# Fitting a nanobody to a helix-turn-helix protein

An arginine stands on a loop of the target, a helix-turn-helix domain-containing protein from Bifidobacterium, offering a positive charge and several hydrogen-bond donors. The site around it includes both loop and helix, and the binder we follow is a nanobody (VHH). Every structure and outcome here comes from computation, not from measurement.

Target sequence: MSTAVIGSEPYISDDDVVSRMPGMTKGNLAQLRYTGKGPKFYKPSPRVVLYKWSDVQAWIEGHAQMRTR

Starting nanobody: QVQLQESGGGLVQAGGSLRLSCAASGTTSNINAMGWYRQAPGKERELVAGINSDGATYYADSVKGRFTISRDNAKNTVYLQMNSLKPEDTAVYYCAVSDFYDMSEPDDVDYWGQGTQVTVSS

The predicted pose of the binder on its target:
């Protein structure tokens, strides 16, 4: 059996998030960061923002809905 | 290099309005976020409002509903319409720009304006 080490999930940029999420823009994603209403993100230094795709997916699924009222 | 030219500050009575503007010139092709910070005496500089090149806006809770940010991308100019002004809005207002889409902290800012005083008397 493979004993491949599964390291931590790779970090992705806000560009990567936008490219994978229909309807999202970099500006709206930044607005979500400011309000605290978006996916978990990491800011290790000025002008750098990183995500894990799993956190983005969890955030999307946390908004699952069955009706629009 | 980016140069910022601010205007529109001044003295106003409580309940009044002011409109700030800030024009960016120079190497402006990478400006993504534009906005305003303010600093009252004895306090840290805080974000007031920001707007990204795709039109997304964000506001401090203390100004939401009273202030409106807008930008003219053709002129590289950002505006802050300040309505229903209160004495606690008294501060030096700084234009801020960045090639990053997030200006939630001062270290995200690439260029600062010189500051313009806004004074709201009771």
């Amino acid at each position: 059996m493979s004993t491949a080490v599964i390291g931590s999930e790779p970090y992705i940029s806000d560009d990567d998030v936008v490219s994978r999420m229909p309807g999202m823009t970099k500006g709206n994603l930044a607005q979500l960061r400011y309000t605290g209403k978006g996916p978990k993100f990491y800011k290790p230094s000025p002008r750098v923002v990183l995500y894990k795709w799993s956190d983005v997916q969890a955030w999307i699924e946390g908004h699952a809905q069955m009706r629009t009222r | 290099q980016v140069q910022l030219q601010e205007s529109g500050g001044g003295l106003v009575q409580a309940g009044g309005s002011l409109r700030l503007s800030c024009a960016a010139s120079g190497t402006t092709s990478n400006i993504n976020a534009m906005g305003w910070y303010r600093q009252a005496p004895g306090k840290e500089r805080e974000l007031v409002a920001g707007i990204n090149s795709d039109g997304a806006t964000y506001y401090a809770d203390s100004v939401k509903g009273r202030f409106t940010i807008s930008r003219d991308n053709a002129k590289n100019t950002v505006y802050l319409q300040m309505n229903s002004l209160k004495p606690e809005d008294t501060a030096v207002y700084y234009c801020a720009v960045s090639d990053f889409y997030d200006m939630s902290e001062p270290d995200d800012v690439d260029y600062w304006g010189q500051g313009t005083q806004v004074t709201v008397s009771s």

Residues are numbered sequentially along each chain, with no antibody numbering scheme. Each design is made from, and compared with, the best one so far, called the reference. The first reference is the starting nanobody, which has no reliably predicted position on the target.

## The CDR3 loop

F100S replaces the binder's Phe100, whose contacts are unknown at this stage, with a small polar serine. Does the design retain, exceed or fall short of the reference's predicted binding? It falls short and is set aside. Its placement is also uncertain, so no contact explains the loss, although removing a large hydrophobic ring is a plausible cause.

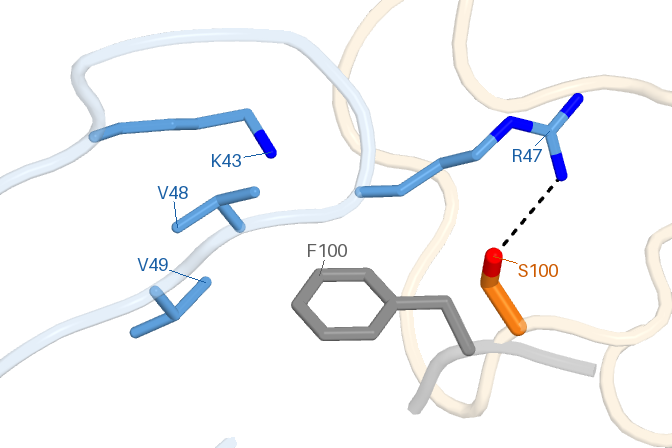
F100S with target Lys43, Arg47, Val48 and Val49, showing the old side chain in gray, the new one in orange and the target's residues in blue. Dashes in these pictures mark polar contacts in a single prediction; the text follows the consensus of the predictions, so the two can differ.

D99G strips the side chain from the binder's Asp99, which has no established partner. Does this reduce affinity for the target? No, predicted affinity seems steady, and the reference stays. Gly99 makes no consistent contact with the target. A tie with such a poorly placed reference says little about what an aspartate can do here.

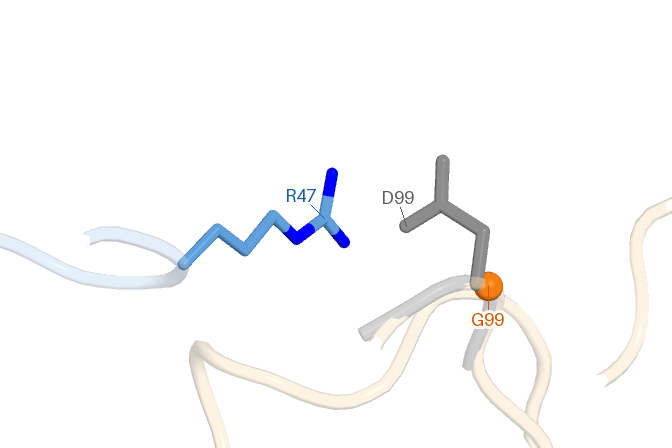
D99G, shown with target Arg47.

D110W puts a bulky tryptophan in place of the binder's Asp110, another residue whose contacts cannot be assigned. Is binding tightened or loosened? Loosened, by the look of the prediction, so Asp110 remains. The design finds no dependable orientation, leaving open whether the added bulk or the lost charge is responsible.

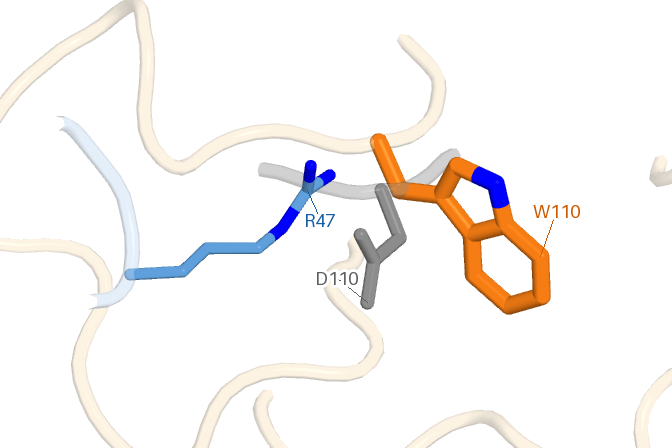
D110W, shown with target Arg47.

D107Y exchanges the binder's Asp107, likewise without known contacts, for tyrosine. In brief, what does that do to binding? It has no evident predicted effect and is not kept. Trading a charge for an aromatic ring leaves the nanobody's position as unsettled as before.

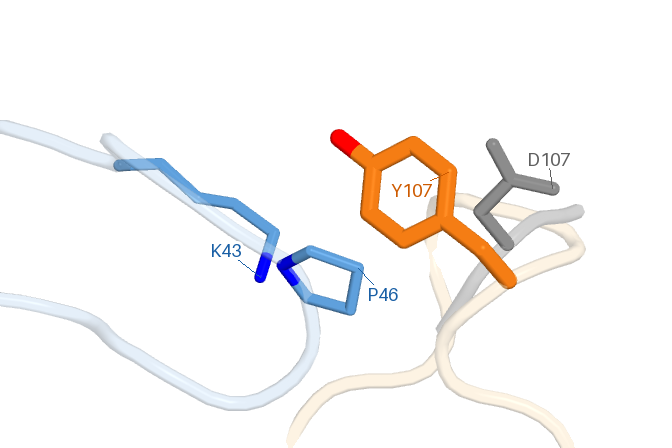
D107Y, shown with target Lys43 and Pro46.

Y101F removes the hydroxyl from the binder's Tyr101, whose partners are undetermined. Does the design gain or lose affinity? Neither: computed affinity is about the same, and tyrosine stays. Phe101 does lie against target Lys26 and Gly27, suggesting that a ring can rest there, but a visible contact need not amount to an improvement.

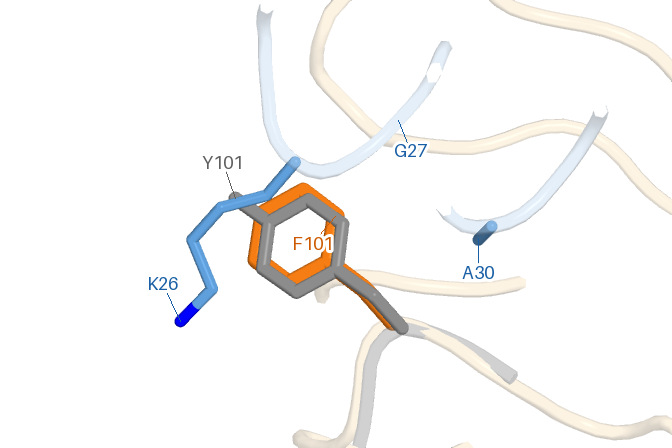
Y101F, shown with target Lys26, Gly27 and Ala30.

## CDR2 and CDR3 across the site

Y58M in CDR2 comes together with D107G in CDR3, and neither of the original binder residues has a defined contact. Does the pair match, surpass or trail the reference in predicted binding? It surpasses it, and both substitutions enter the new reference.

Met58 now packs against Tyr34 on a target helix, while Gly107 only grazes target Pro46 and Arg47. Flexible methionine fits well against aromatic rings, and glycine may let CDR3 bend more freely. Since the two arrive together, neither can take the credit alone.

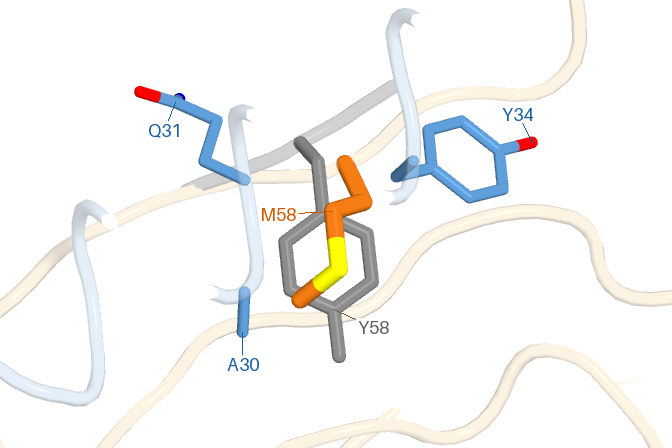
Y58M, shown with target Ala30, Gln31 and Tyr34.

In this reference, Asp54 of CDR2 forms hydrogen bonds with target Thr25 and the backbone of Gly27. Does D54S lower affinity? Yes, predicted affinity seems to decrease, and aspartate is retained. With serine, the nanobody can no longer be placed with confidence. A short, neutral side chain probably cannot stand in for a carboxylate that accepts hydrogen bonds from both partners.

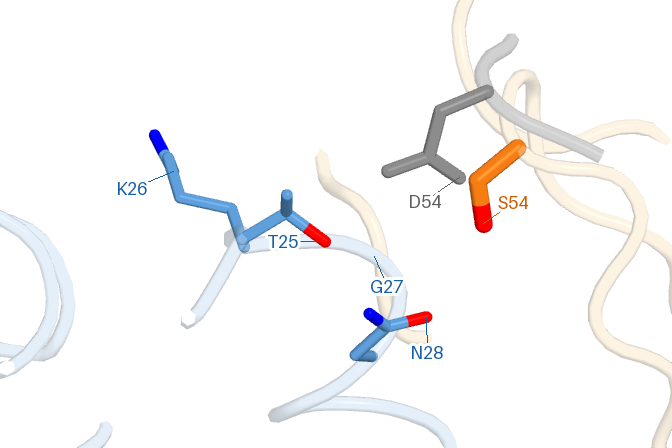
D54S, shown with target Thr25, Lys26, Gly27 and Asn28.

The binder's Asp99 now forms a salt bridge with Arg47, the arginine on the target's loop. With D99W, is binding tighter or looser? Much looser, according to the prediction, and the design is dropped. No reliable arrangement of the complex survives. Tryptophan cancels the charge pairing and probably crowds the loop as well, whereas the earlier glycine added no bulk and had no established bridge to lose.

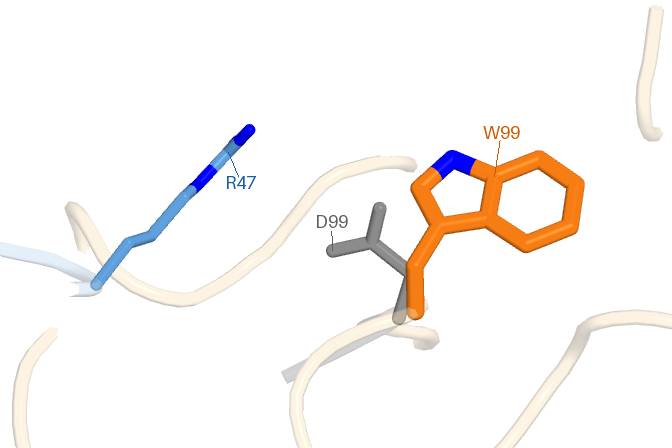
D99W, shown with target Arg47.

D54E and Y59L alter CDR2 together. The binder's Asp54 bonds to target Thr25 and Gly27, and its Tyr59 makes a backbone hydrogen bond to target Tyr34. What is the effect on binding? Essentially none is predicted, so neither substitution is carried forward.

Glu54 preserves the hydrogen bonds and also packs against Thr25 and Gly27, though the binder's Ala56 loses its contact with Gly27. Leu59 keeps the backbone bond, which needs no particular side chain. The likely lesson is that both substitutions conserve the chemical groups doing the work.

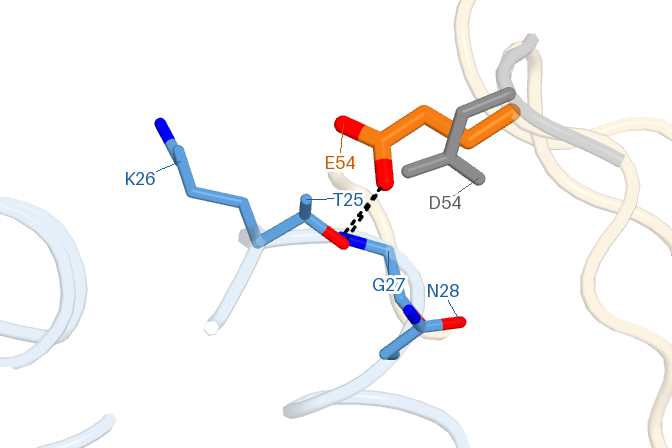
D54E, shown with target Thr25, Lys26, Gly27 and Asn28.

D99E lengthens the binder's Asp99, the salt-bridge partner of target Arg47, by one methylene group. Is affinity gained or lost? It is lost in the prediction, and Asp99 stays. Glu99 carries the same charge yet scarcely contacts the arginine. Once this bridge has formed, it appears to depend on geometry as well as charge.

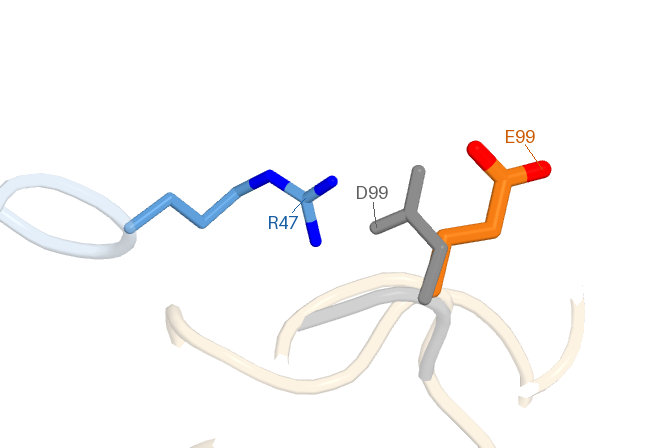
D99E, shown with target Arg47.

## The helix around target Gly27

N52F replaces the binder's Asn52, a CDR2 residue resting against target Gly27, with phenylalanine. Does the design equal, exceed or fall below the reference's predicted binding? It exceeds it by a wide margin and becomes the reference.

Phe52 covers both Gly27 and Ala30 of the target. These small residues leave an open patch on the helix, which a flat hydrophobic ring probably fills better than a polar amide. The interface also shifts elsewhere: binder Phe100 gains packing against target Val48, and the backbone of binder Tyr101 gains a hydrogen bond to target Arg33, while binder Tyr59 loses its backbone bond to Tyr34. Some of the benefit may come from this wider adjustment.

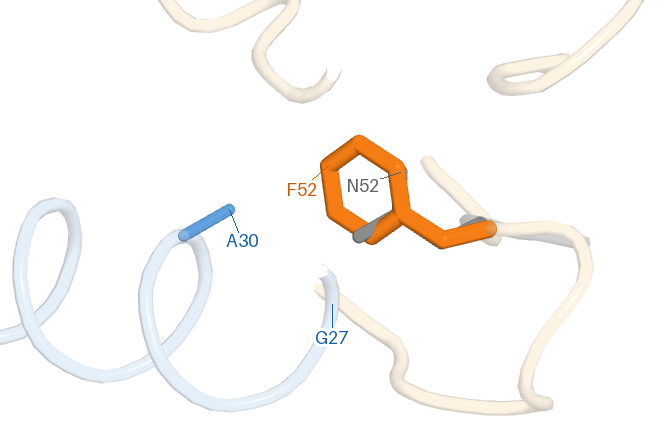
N52F, shown with target Gly27 and Ala30.

Tyr101 of CDR3 lies against target Lys26 and Gly27, besides making that backbone bond to Arg33. Does Y101W reduce affinity? No, computed affinity seems to increase, and this design takes over as the reference.

Trp101 keeps the same partners, and the binder's Glu105 gains packing against target Lys43. The larger indole ring may cover more of the lysine's hydrocarbon stem and the exposed glycine. That reading fits the earlier tie with phenylalanine, whose ring is no larger than tyrosine's.

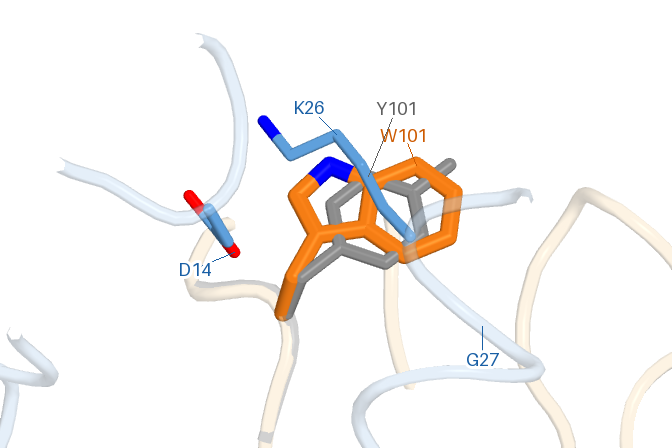
Y101W, shown with target Asp14, Lys26 and Gly27.

D54T places threonine where the binder's Asp54 still hydrogen-bonds to target Thr25 and the Gly27 backbone. Does binding tighten or loosen? As modelled, it loosens sharply, and the reference stands. Thr54 makes neither bond and only brushes Gly27. Taken with the serine and glutamate designs, this suggests that the position needs a carboxylate, for which a hydroxyl is a poor replacement.

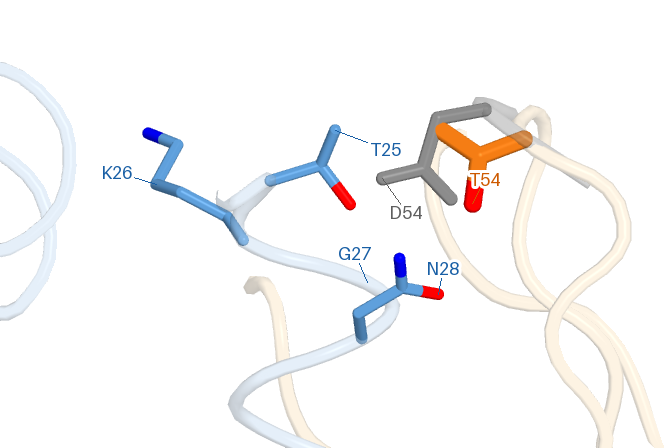
D54T, shown with target Thr25, Lys26, Gly27 and Asn28.

## Around target Arg47 and Tyr34

D110A removes the carboxylate of the binder's Asp110, which in this reference has its own salt bridge to target Arg47. What happens to binding? Little or nothing in the prediction, and the reference is unchanged. Ala110 hardly reaches the arginine, so this bridge looks dispensable, perhaps because other CDR3 residues already engage it. The earlier loss with tryptophan may therefore reflect bulk more than charge, though it arose in a different background.

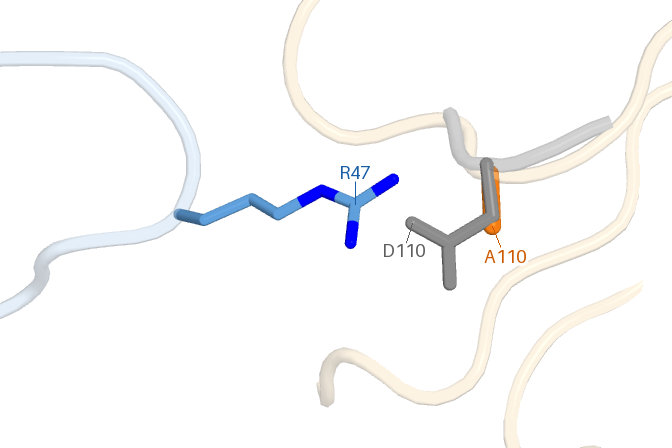
D110A, shown with target Arg47.

Y59M changes the binder's Tyr59, by now in only glancing contact with target Tyr34. Does the design gain or lose affinity? Neither: predicted affinity is conserved, and tyrosine remains. Met59 touches Tyr34 just as lightly. As with leucine, the result suggests that this side chain contributes little to the interface.

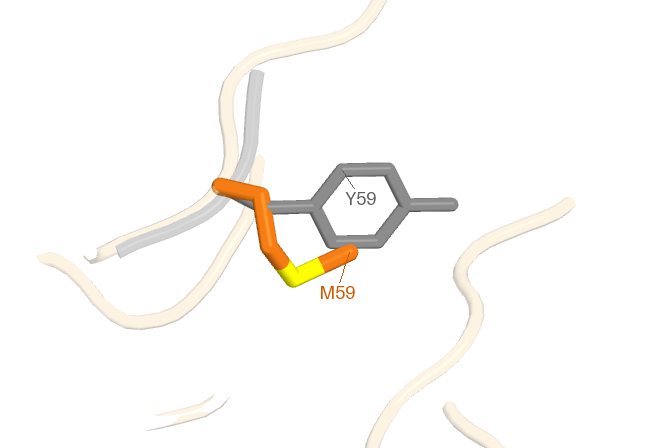
Y59M, with no target residue close enough to be drawn.

M58W and S98Y enlarge two binder residues at once: Met58, which packs against target Tyr34, and Ser98 of CDR3, which hydrogen-bonds to target Arg47. Does the pair retain, exceed or fall short of the reference's predicted binding? It falls far short, and both substitutions are discarded. The nanobody loses its well-defined placement. Crowding at either position is plausible, but the two effects cannot be separated.

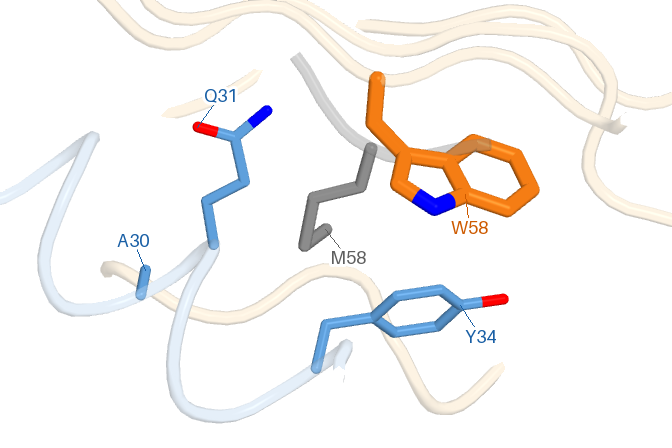
M58W, shown with target Ala30, Gln31 and Tyr34.

## The whole interface

The best design overall carries N52F, Y58M, Y101W and D107G. It has a confidently modelled interface and is predicted to bind far better than the starting nanobody.

Final nanobody: QVQLQESGGGLVQAGGSLRLSCAASGTTSNINAMGWYRQAPGKERELVAGIFSDGATMYADSVKGRFTISRDNAKNTVYLQMNSLKPEDTAVYYCAVSDFWDMSEPGDVDYWGQGTQVTVSS

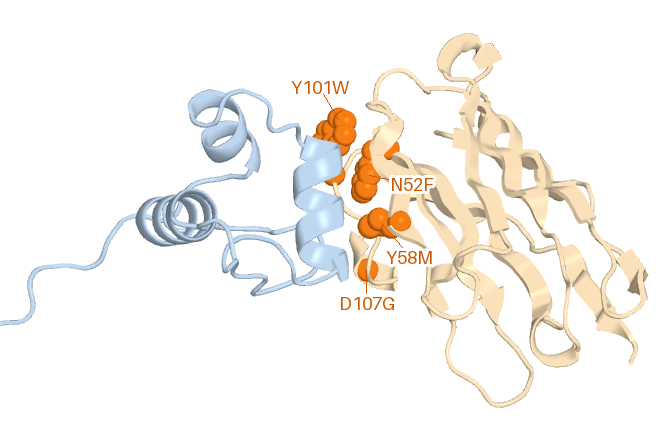
The final complex, with the target in pale blue, the binder in pale orange and the side chains that differ from the start as orange spheres.

On the target's helical surface, the predictions favor broad aromatic side chains: the binder's Phe52 over Gly27 and Ala30, and its Trp101 against Lys26 and Gly27. Beside them they favor a carboxylate at binder position 54, bonded to target Thr25 and the Gly27 backbone. Target Tyr34 is met by the binder's Met58 and framework Leu47, although methionine's benefit is seen only together with Gly107.

At the target's loop, the favored binder is acidic. Its Asp99 pairs with Arg47, supported by Ser98, Asp108 and the more expendable Asp110, while its Phe100 packs along target Arg47, Val48 and Val49. The model also pairs binder Glu105 and Asp108 with target Lys43 and, back on the helix, binder Asp102 with target Arg33, though no substitution tests those bridges.

The predictions argue against small hydroxyl side chains at binder positions 54 and 100, anything longer than aspartate at 99, tryptophan at 110, and large rings at 58 and 98 together. They favor aromatic bulk where the target's small residues leave room, and well-positioned carboxylates where it offers hydrogen-bond donors and positive charge.